Q: The target is a Mur ligase C-terminal domain-containing protein from unclassified Gemmatimonadota, possibly just one domain of it.

Its sequence is: MPGRFDVRGRWIFDVAHNPDGARVLADTLREFDPPHPRRALVGVLGDKDYLGMIDCLTPAVDSFVFTLPDTAPERRRWDLGRLERELGGGGLAVSHEFEPQFERALERVQYDAATVIVTGSFHTVGDALARLPGFAPVG

The starting nanobody is: QVQLVESGGGLVQAEGSLRLSCLVSGDVSDISFMGWYRQAPGKQREFVARITSGGSIKYADSVRGRFTISKDNSKKTLYLQMGSLQPEDTAVYYCRLVAPDDYWGQGTQVTVSS

What is the site like?

A: One stretch carries the target's Asp47, Lys48, Asp49, Leu51 and Asp55. Another presents Arg82, Arg85 and Glu86 on a helix, followed by a glycine loop, Gly88 to Gly91. Numbering is sequential along each chain, with no antibody scheme. All structures and outcomes here are predicted, not measured.

Q: In the binder's CDR1, Phe33 rests against the target's Leu51 and Glu86. What does Phe33Leu do?

A: The modelled interaction is essentially unchanged, so the starting sequence remains the working design. Leucine touches the same residues, which suggests that the aromatic ring is dispensable.

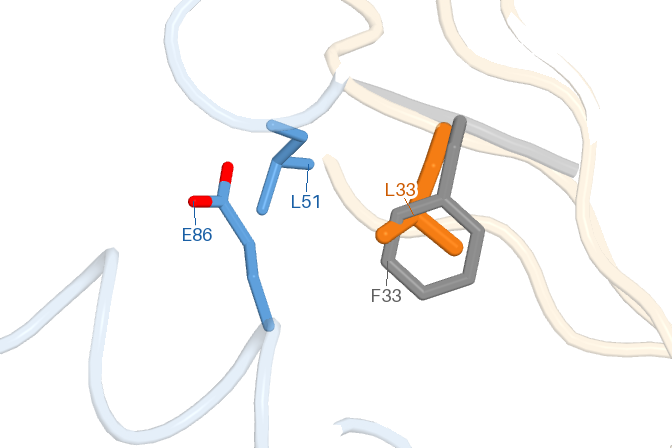
Phe33Leu beside the target's Leu51 and Glu86, with the old side chain gray, the new one orange and target residues blue. In every panel, a dashed line is a polar contact in that particular model; the text goes by what most predictions agree on, which may be fewer bonds.

Q: The binder's Ser32 hydrogen-bonds to the target's Arg82 and Glu86, and Ser56 in CDR2 to Asp49. What about Ser32Asp with Ser56Tyr?

A: This design is expected to be a far weaker binder and is dropped. It has no reliable placement on the target. Aspartate may repel Glu86, or tyrosine may crowd Asp49, but their effects cannot be separated.

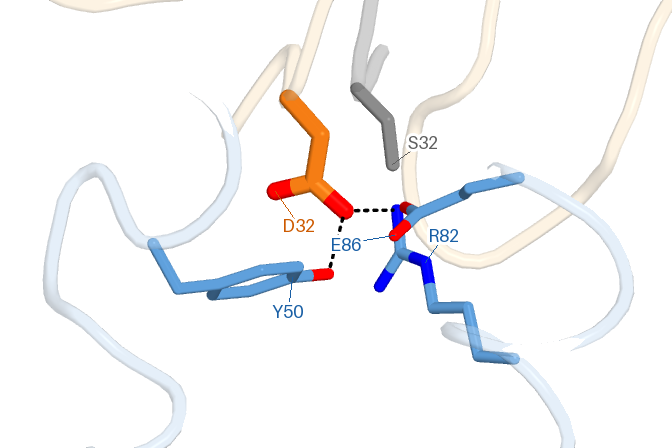
Ser32Asp with the target's Tyr50, Arg82 and Glu86.

Q: Thr52 in CDR2 hydrogen-bonds to the target's Asp49 and lies against Leu51. How does Thr52Asp fare?

A: It underperforms badly in silico, so threonine stays. No dependable complex emerges, plausibly because a hydrogen-bond donor facing Asp49 becomes a like charge, next to a hydrophobic leucine.

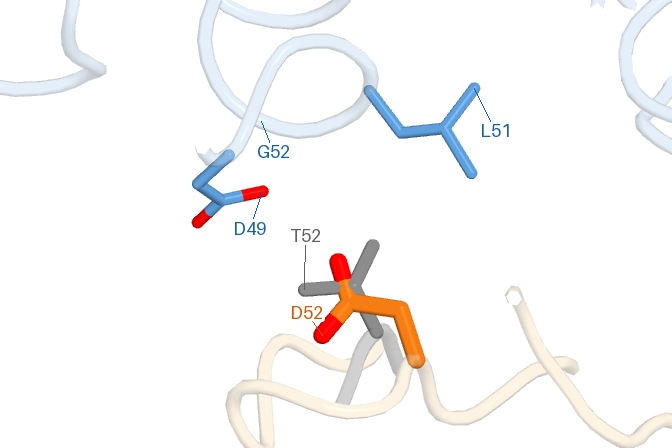
Thr52Asp with the target's Asp49, Leu51 and Gly52.

Q: The binder's Ile31 only grazes the target's Arg82, while the backbone of Ala99 in CDR3 hydrogen-bonds to Arg85. What follows from Ile31Met plus Ala99Ser?

A: The modelled interface improves greatly, and this becomes the working design. Met31 has no stable contact, and Ser99 merely brushes Arg82. However, the binder's Val98 and Pro100 now pack against Arg82, and the Val98 backbone hydrogen-bonds to it. In CDR1, Asp30 loses its backbone bond to Arg82, and Ser32 its bond to Glu86. CDR3 may be settling into a better position, though neither substitution can be credited alone.

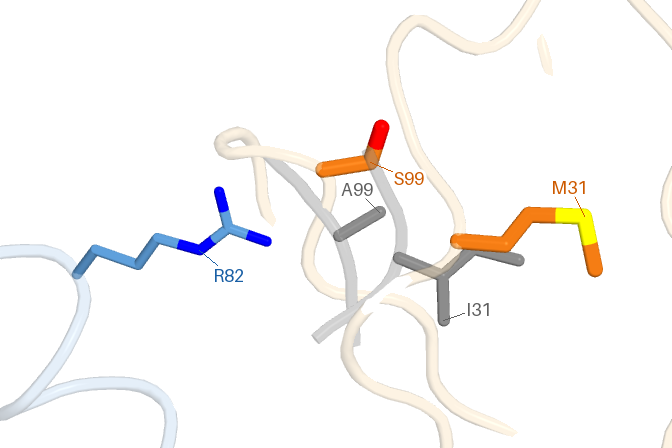
Ile31Met and Ala99Ser with the target's Arg82.

Q: Besides holding Arg82, Val98 leans on the target's Glu86. What happens with Val98Asn?

A: The design is predicted to bind much more weakly, and valine is retained. Asparagine still touches Glu86 but loses both the packing and the backbone bond with Arg82. Valine's branched, nonpolar shape probably helps seat the loop.

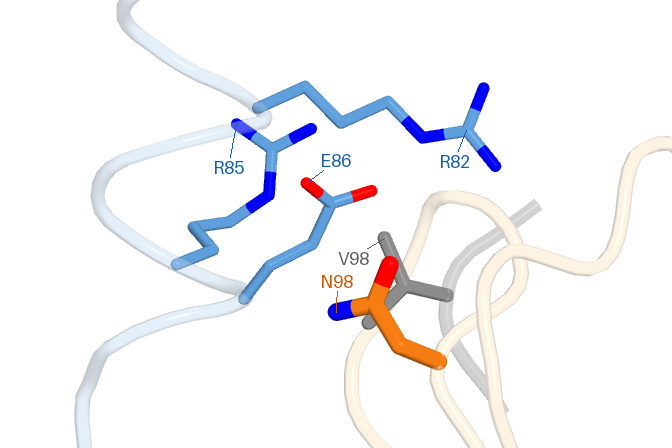
Val98Asn with the target's Arg82, Arg85 and Glu86.

Q: The binder's Asp30 forms a salt bridge with the target's Arg82. What about Asp30Gly?

A: The modelled interaction gets far weaker, so Asp30 stays. The nanobody can no longer be placed with confidence. The missing charge may matter, as may the extra flexibility glycine gives CDR1.

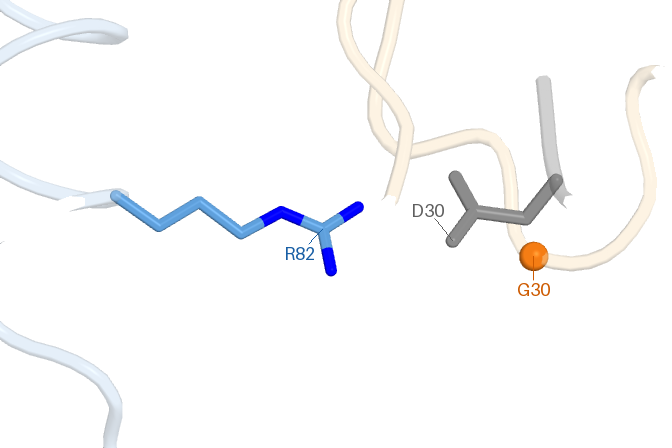
Asp30Gly with the target's Arg82.

Q: Back at the binder's Val98, packed against the target's Arg82 and Glu86, what does Val98Asp do?

A: It underperforms the working design in silico and is set aside. Aspartate keeps valine's contacts and adds salt bridges to Arg82 and Arg85, but sits near the negative Glu86. Among other shifts, the binder's Arg96 approaches the like-charged Arg85, and Pro100 leaves Arg82. The salt bridges may explain why aspartate costs less than asparagine, yet neither polar residue matches valine.

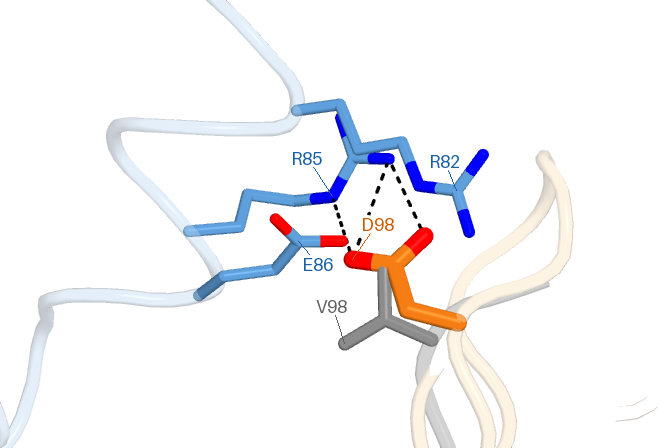
Val98Asp with the target's Arg82, Arg85 and Glu86.

Q: Gly54 in CDR2 has only a glancing contact with the target's Asp49. How does Gly54Tyr compare?

A: It is expected to be a stronger binder and becomes the working design. Tyrosine lies against the target's Lys48 and Asp49 and hydrogen-bonds to the backbone of Asp47. Covering this loop apparently outweighs the loss of the bond from the binder's Thr52 to Asp49.

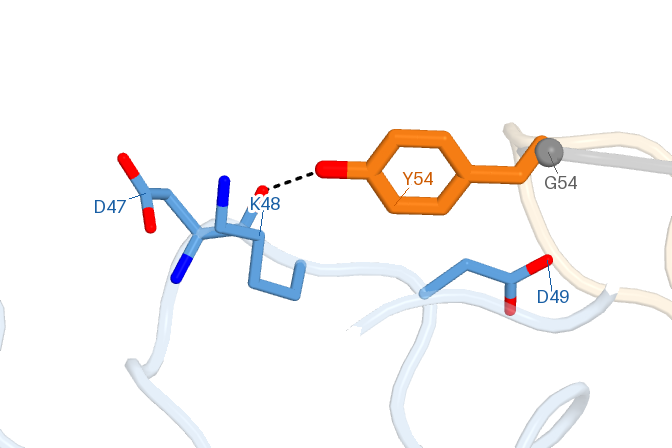
Gly54Tyr with the target's Asp47, Lys48 and Asp49.

Q: Ser29 in CDR1 makes no lasting contact with the target. What comes of Ser29Phe?

A: The modelled interface deteriorates sharply, so serine is kept. Phenylalanine finds no steady partner either. In CDR2, Arg50 loses its hydrogen bond to the target's Gly91 backbone, and Lys58 its packing against Asp55. The local contacts do not explain these losses.

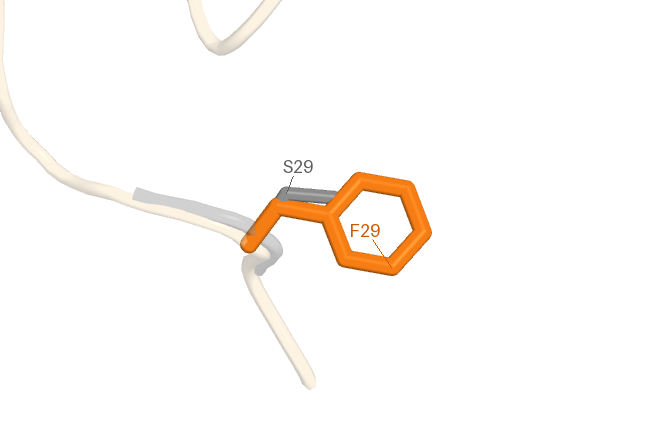
Ser29Phe, with no target residue near enough to draw.

Q: Arg96 in CDR3 hydrogen-bonds to the backbone of the target's Arg85. What is the effect of Arg96Asp?

A: Far weaker binding is predicted, and the substitution is discarded. There is no trustworthy bound arrangement to inspect. Aspartate is much shorter and cannot donate a hydrogen bond to a backbone carbonyl, which likely matters here.

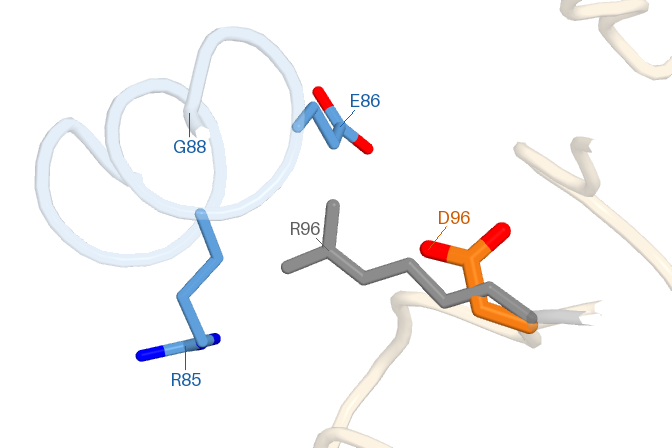
Arg96Asp laid onto the earlier design's pose, with the target's Arg85, Glu86 and Gly88.

Q: The binder's Phe33 still sits against the target's Leu51 and Glu86. What about Phe33Asn?

A: The modelled interaction gets stronger, and Asn33 joins the working design. It keeps the Leu51 contact and hydrogen-bonds to Glu86. The binder's Met31 now touches Asp47 and bonds to Arg82 through its backbone, while Arg50 gains packing against Leu51. Asp30 and Ser32 give up their salt bridge and hydrogen bond to Arg82. A small amide seems to suit Glu86 better than phenylalanine or leucine does, and may let CDR1 shift.

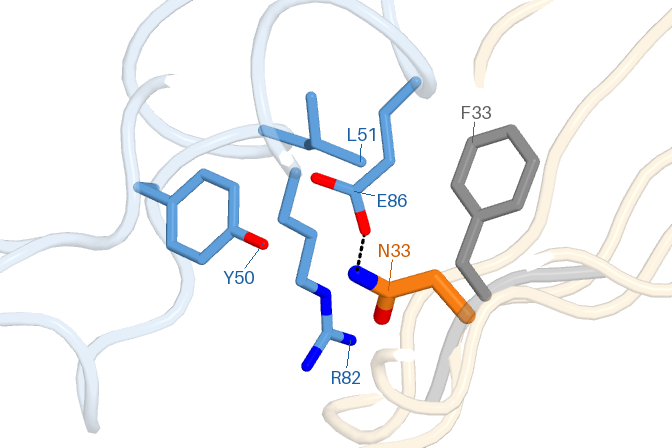
Phe33Asn with the target's Tyr50, Leu51, Arg82 and Glu86.

Q: With Asn33 bonded to the target's Glu86 and Tyr54 covering its Asp47 to Asp49, what do Asn33Met and Tyr54Gly do together?

A: The pair is predicted to bind far more weakly and is not carried forward. Methionine touches only Leu51, and glycine hardly reaches Asp49. The binder's Asp30 and Ser32 regain Arg82 as Met31 loses its contacts. Both substitutions remove a previously favorable residue, so both may contribute.

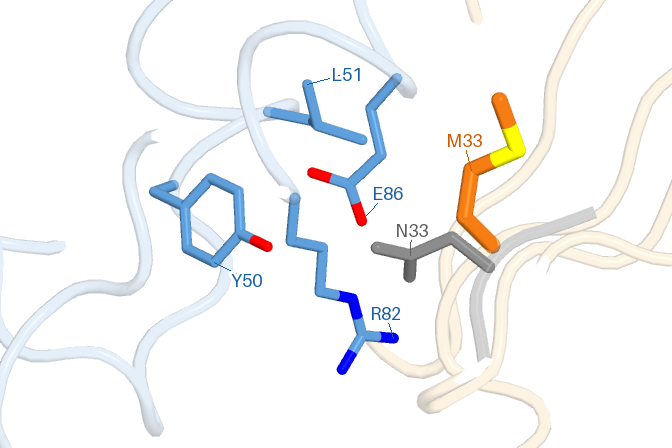
Asn33Met with the target's Tyr50, Leu51, Arg82 and Glu86.

Q: How about Arg96Lys, where the binder's arginine bonds to the target's Arg85 backbone?

A: The design is expected to be a weaker binder, so arginine remains. Lysine bonds to the backbones of Arg85, Glu86 and Gly88, and some packing is gained elsewhere. However, the binder's framework Phe47 loses its backbone bond to Gly89 and its packing against Gly90, and Met31 leaves Asp47. The local bonds may come at the expense of the wider fit.

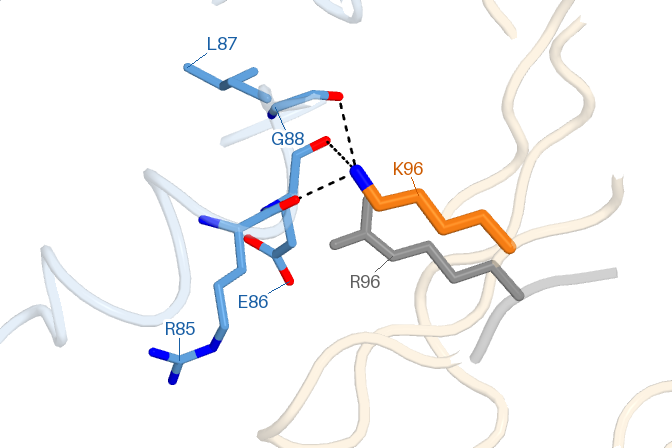
Arg96Lys with the target's Arg85, Glu86, Leu87 and Gly88.

Q: In the working design, Thr52 again hydrogen-bonds to the target's Asp49 and touches Leu51, while Asp102 in CDR3 rests against Arg85. What of Thr52Ile with Asp102Asn?

A: This design underperforms by a wide margin in silico, and neither substitution is kept. Its position on the target is uncertain. Isoleucine lacks the hydroxyl for Asp49, and asparagine removes a negative charge near Arg85, so either could be responsible.

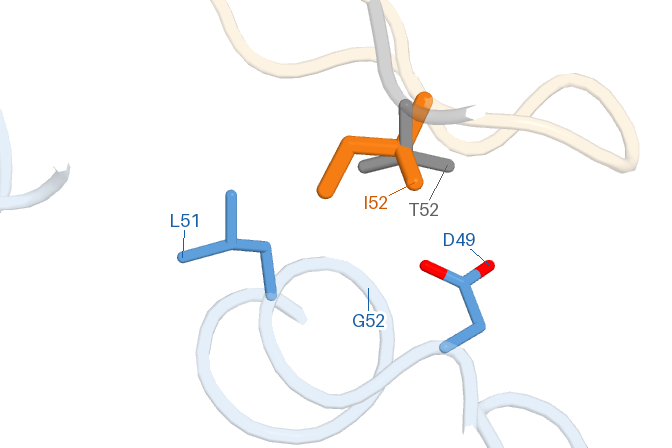
Thr52Ile laid onto the earlier design's pose, with the target's Asp49, Leu51 and Gly52.

Q: And Asp102Trp alone, at that same contact with the target's Arg85?

A: The modelled interface deteriorates severely, so aspartate stays. Tryptophan packs against Arg85 and hydrogen-bonds to its backbone, but the binder's Met31 loses Asp47 and Arg82 as Asp30 and Ser32 return to Arg82. Added bulk may shift the nanobody, and the lost charge may also count.

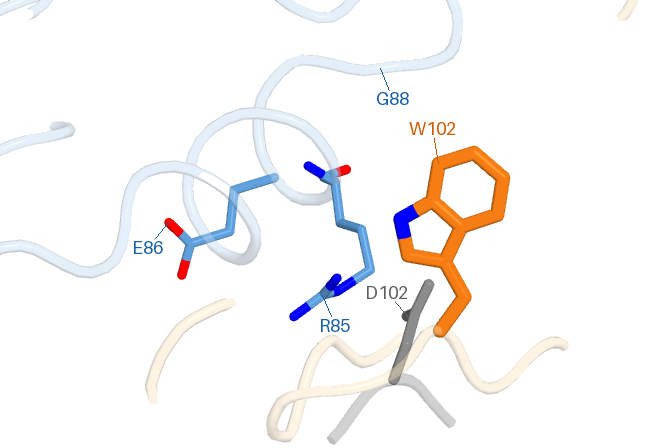
Asp102Trp with the target's Arg85, Glu86 and Gly88.

Q: Which design is best overall?

A: The one carrying Ile31Met, Phe33Asn, Gly54Tyr and Ala99Ser. It is predicted to bind far more tightly than the start, with a confidently modelled interface.

Its sequence is: QVQLVESGGGLVQAEGSLRLSCLVSGDVSDMSNMGWYRQAPGKQREFVARITSYGSIKYADSVRGRFTISKDNSKKTLYLQMGSLQPEDTAVYYCRLVSPDDYWGQGTQVTVSS

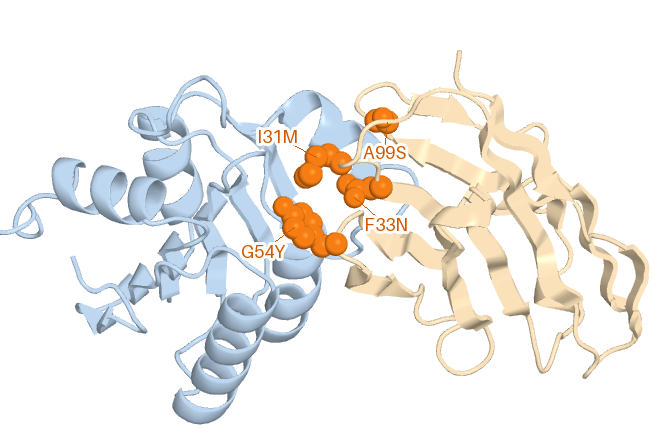
The whole final complex, with the target pale blue, the binder pale orange and side chains that differ from the start as orange spheres.

Q: What does this target want from a binder?

A: Along the target's Asp47 to Asp49 loop, the predictions favor tyrosine at binder position 54 and small hydroxyl residues at 52 and 56. Nearby, the binder's Arg50 forms a salt bridge with the target's Asp55, Lys58 packs against that aspartate, and Phe47 meets the glycine loop, though no substitution tests these positions.

At the target's helix, they favor a binder with Asn33 bonding to Glu86, Val98 against Arg82, Arg96 reaching the Arg85 backbone and Asp102 beside Arg85. Met31 and Ser99 are favored as a pair.

They disfavor aspartate at binder positions 52 and 96, lysine at 96, asparagine or aspartate at 98, glycine at 30, and bulky aromatics at 29 and 102. Extra hydrogen bonds or salt bridges at one position do not ensure tighter predicted binding, because the surrounding contacts can shift with them.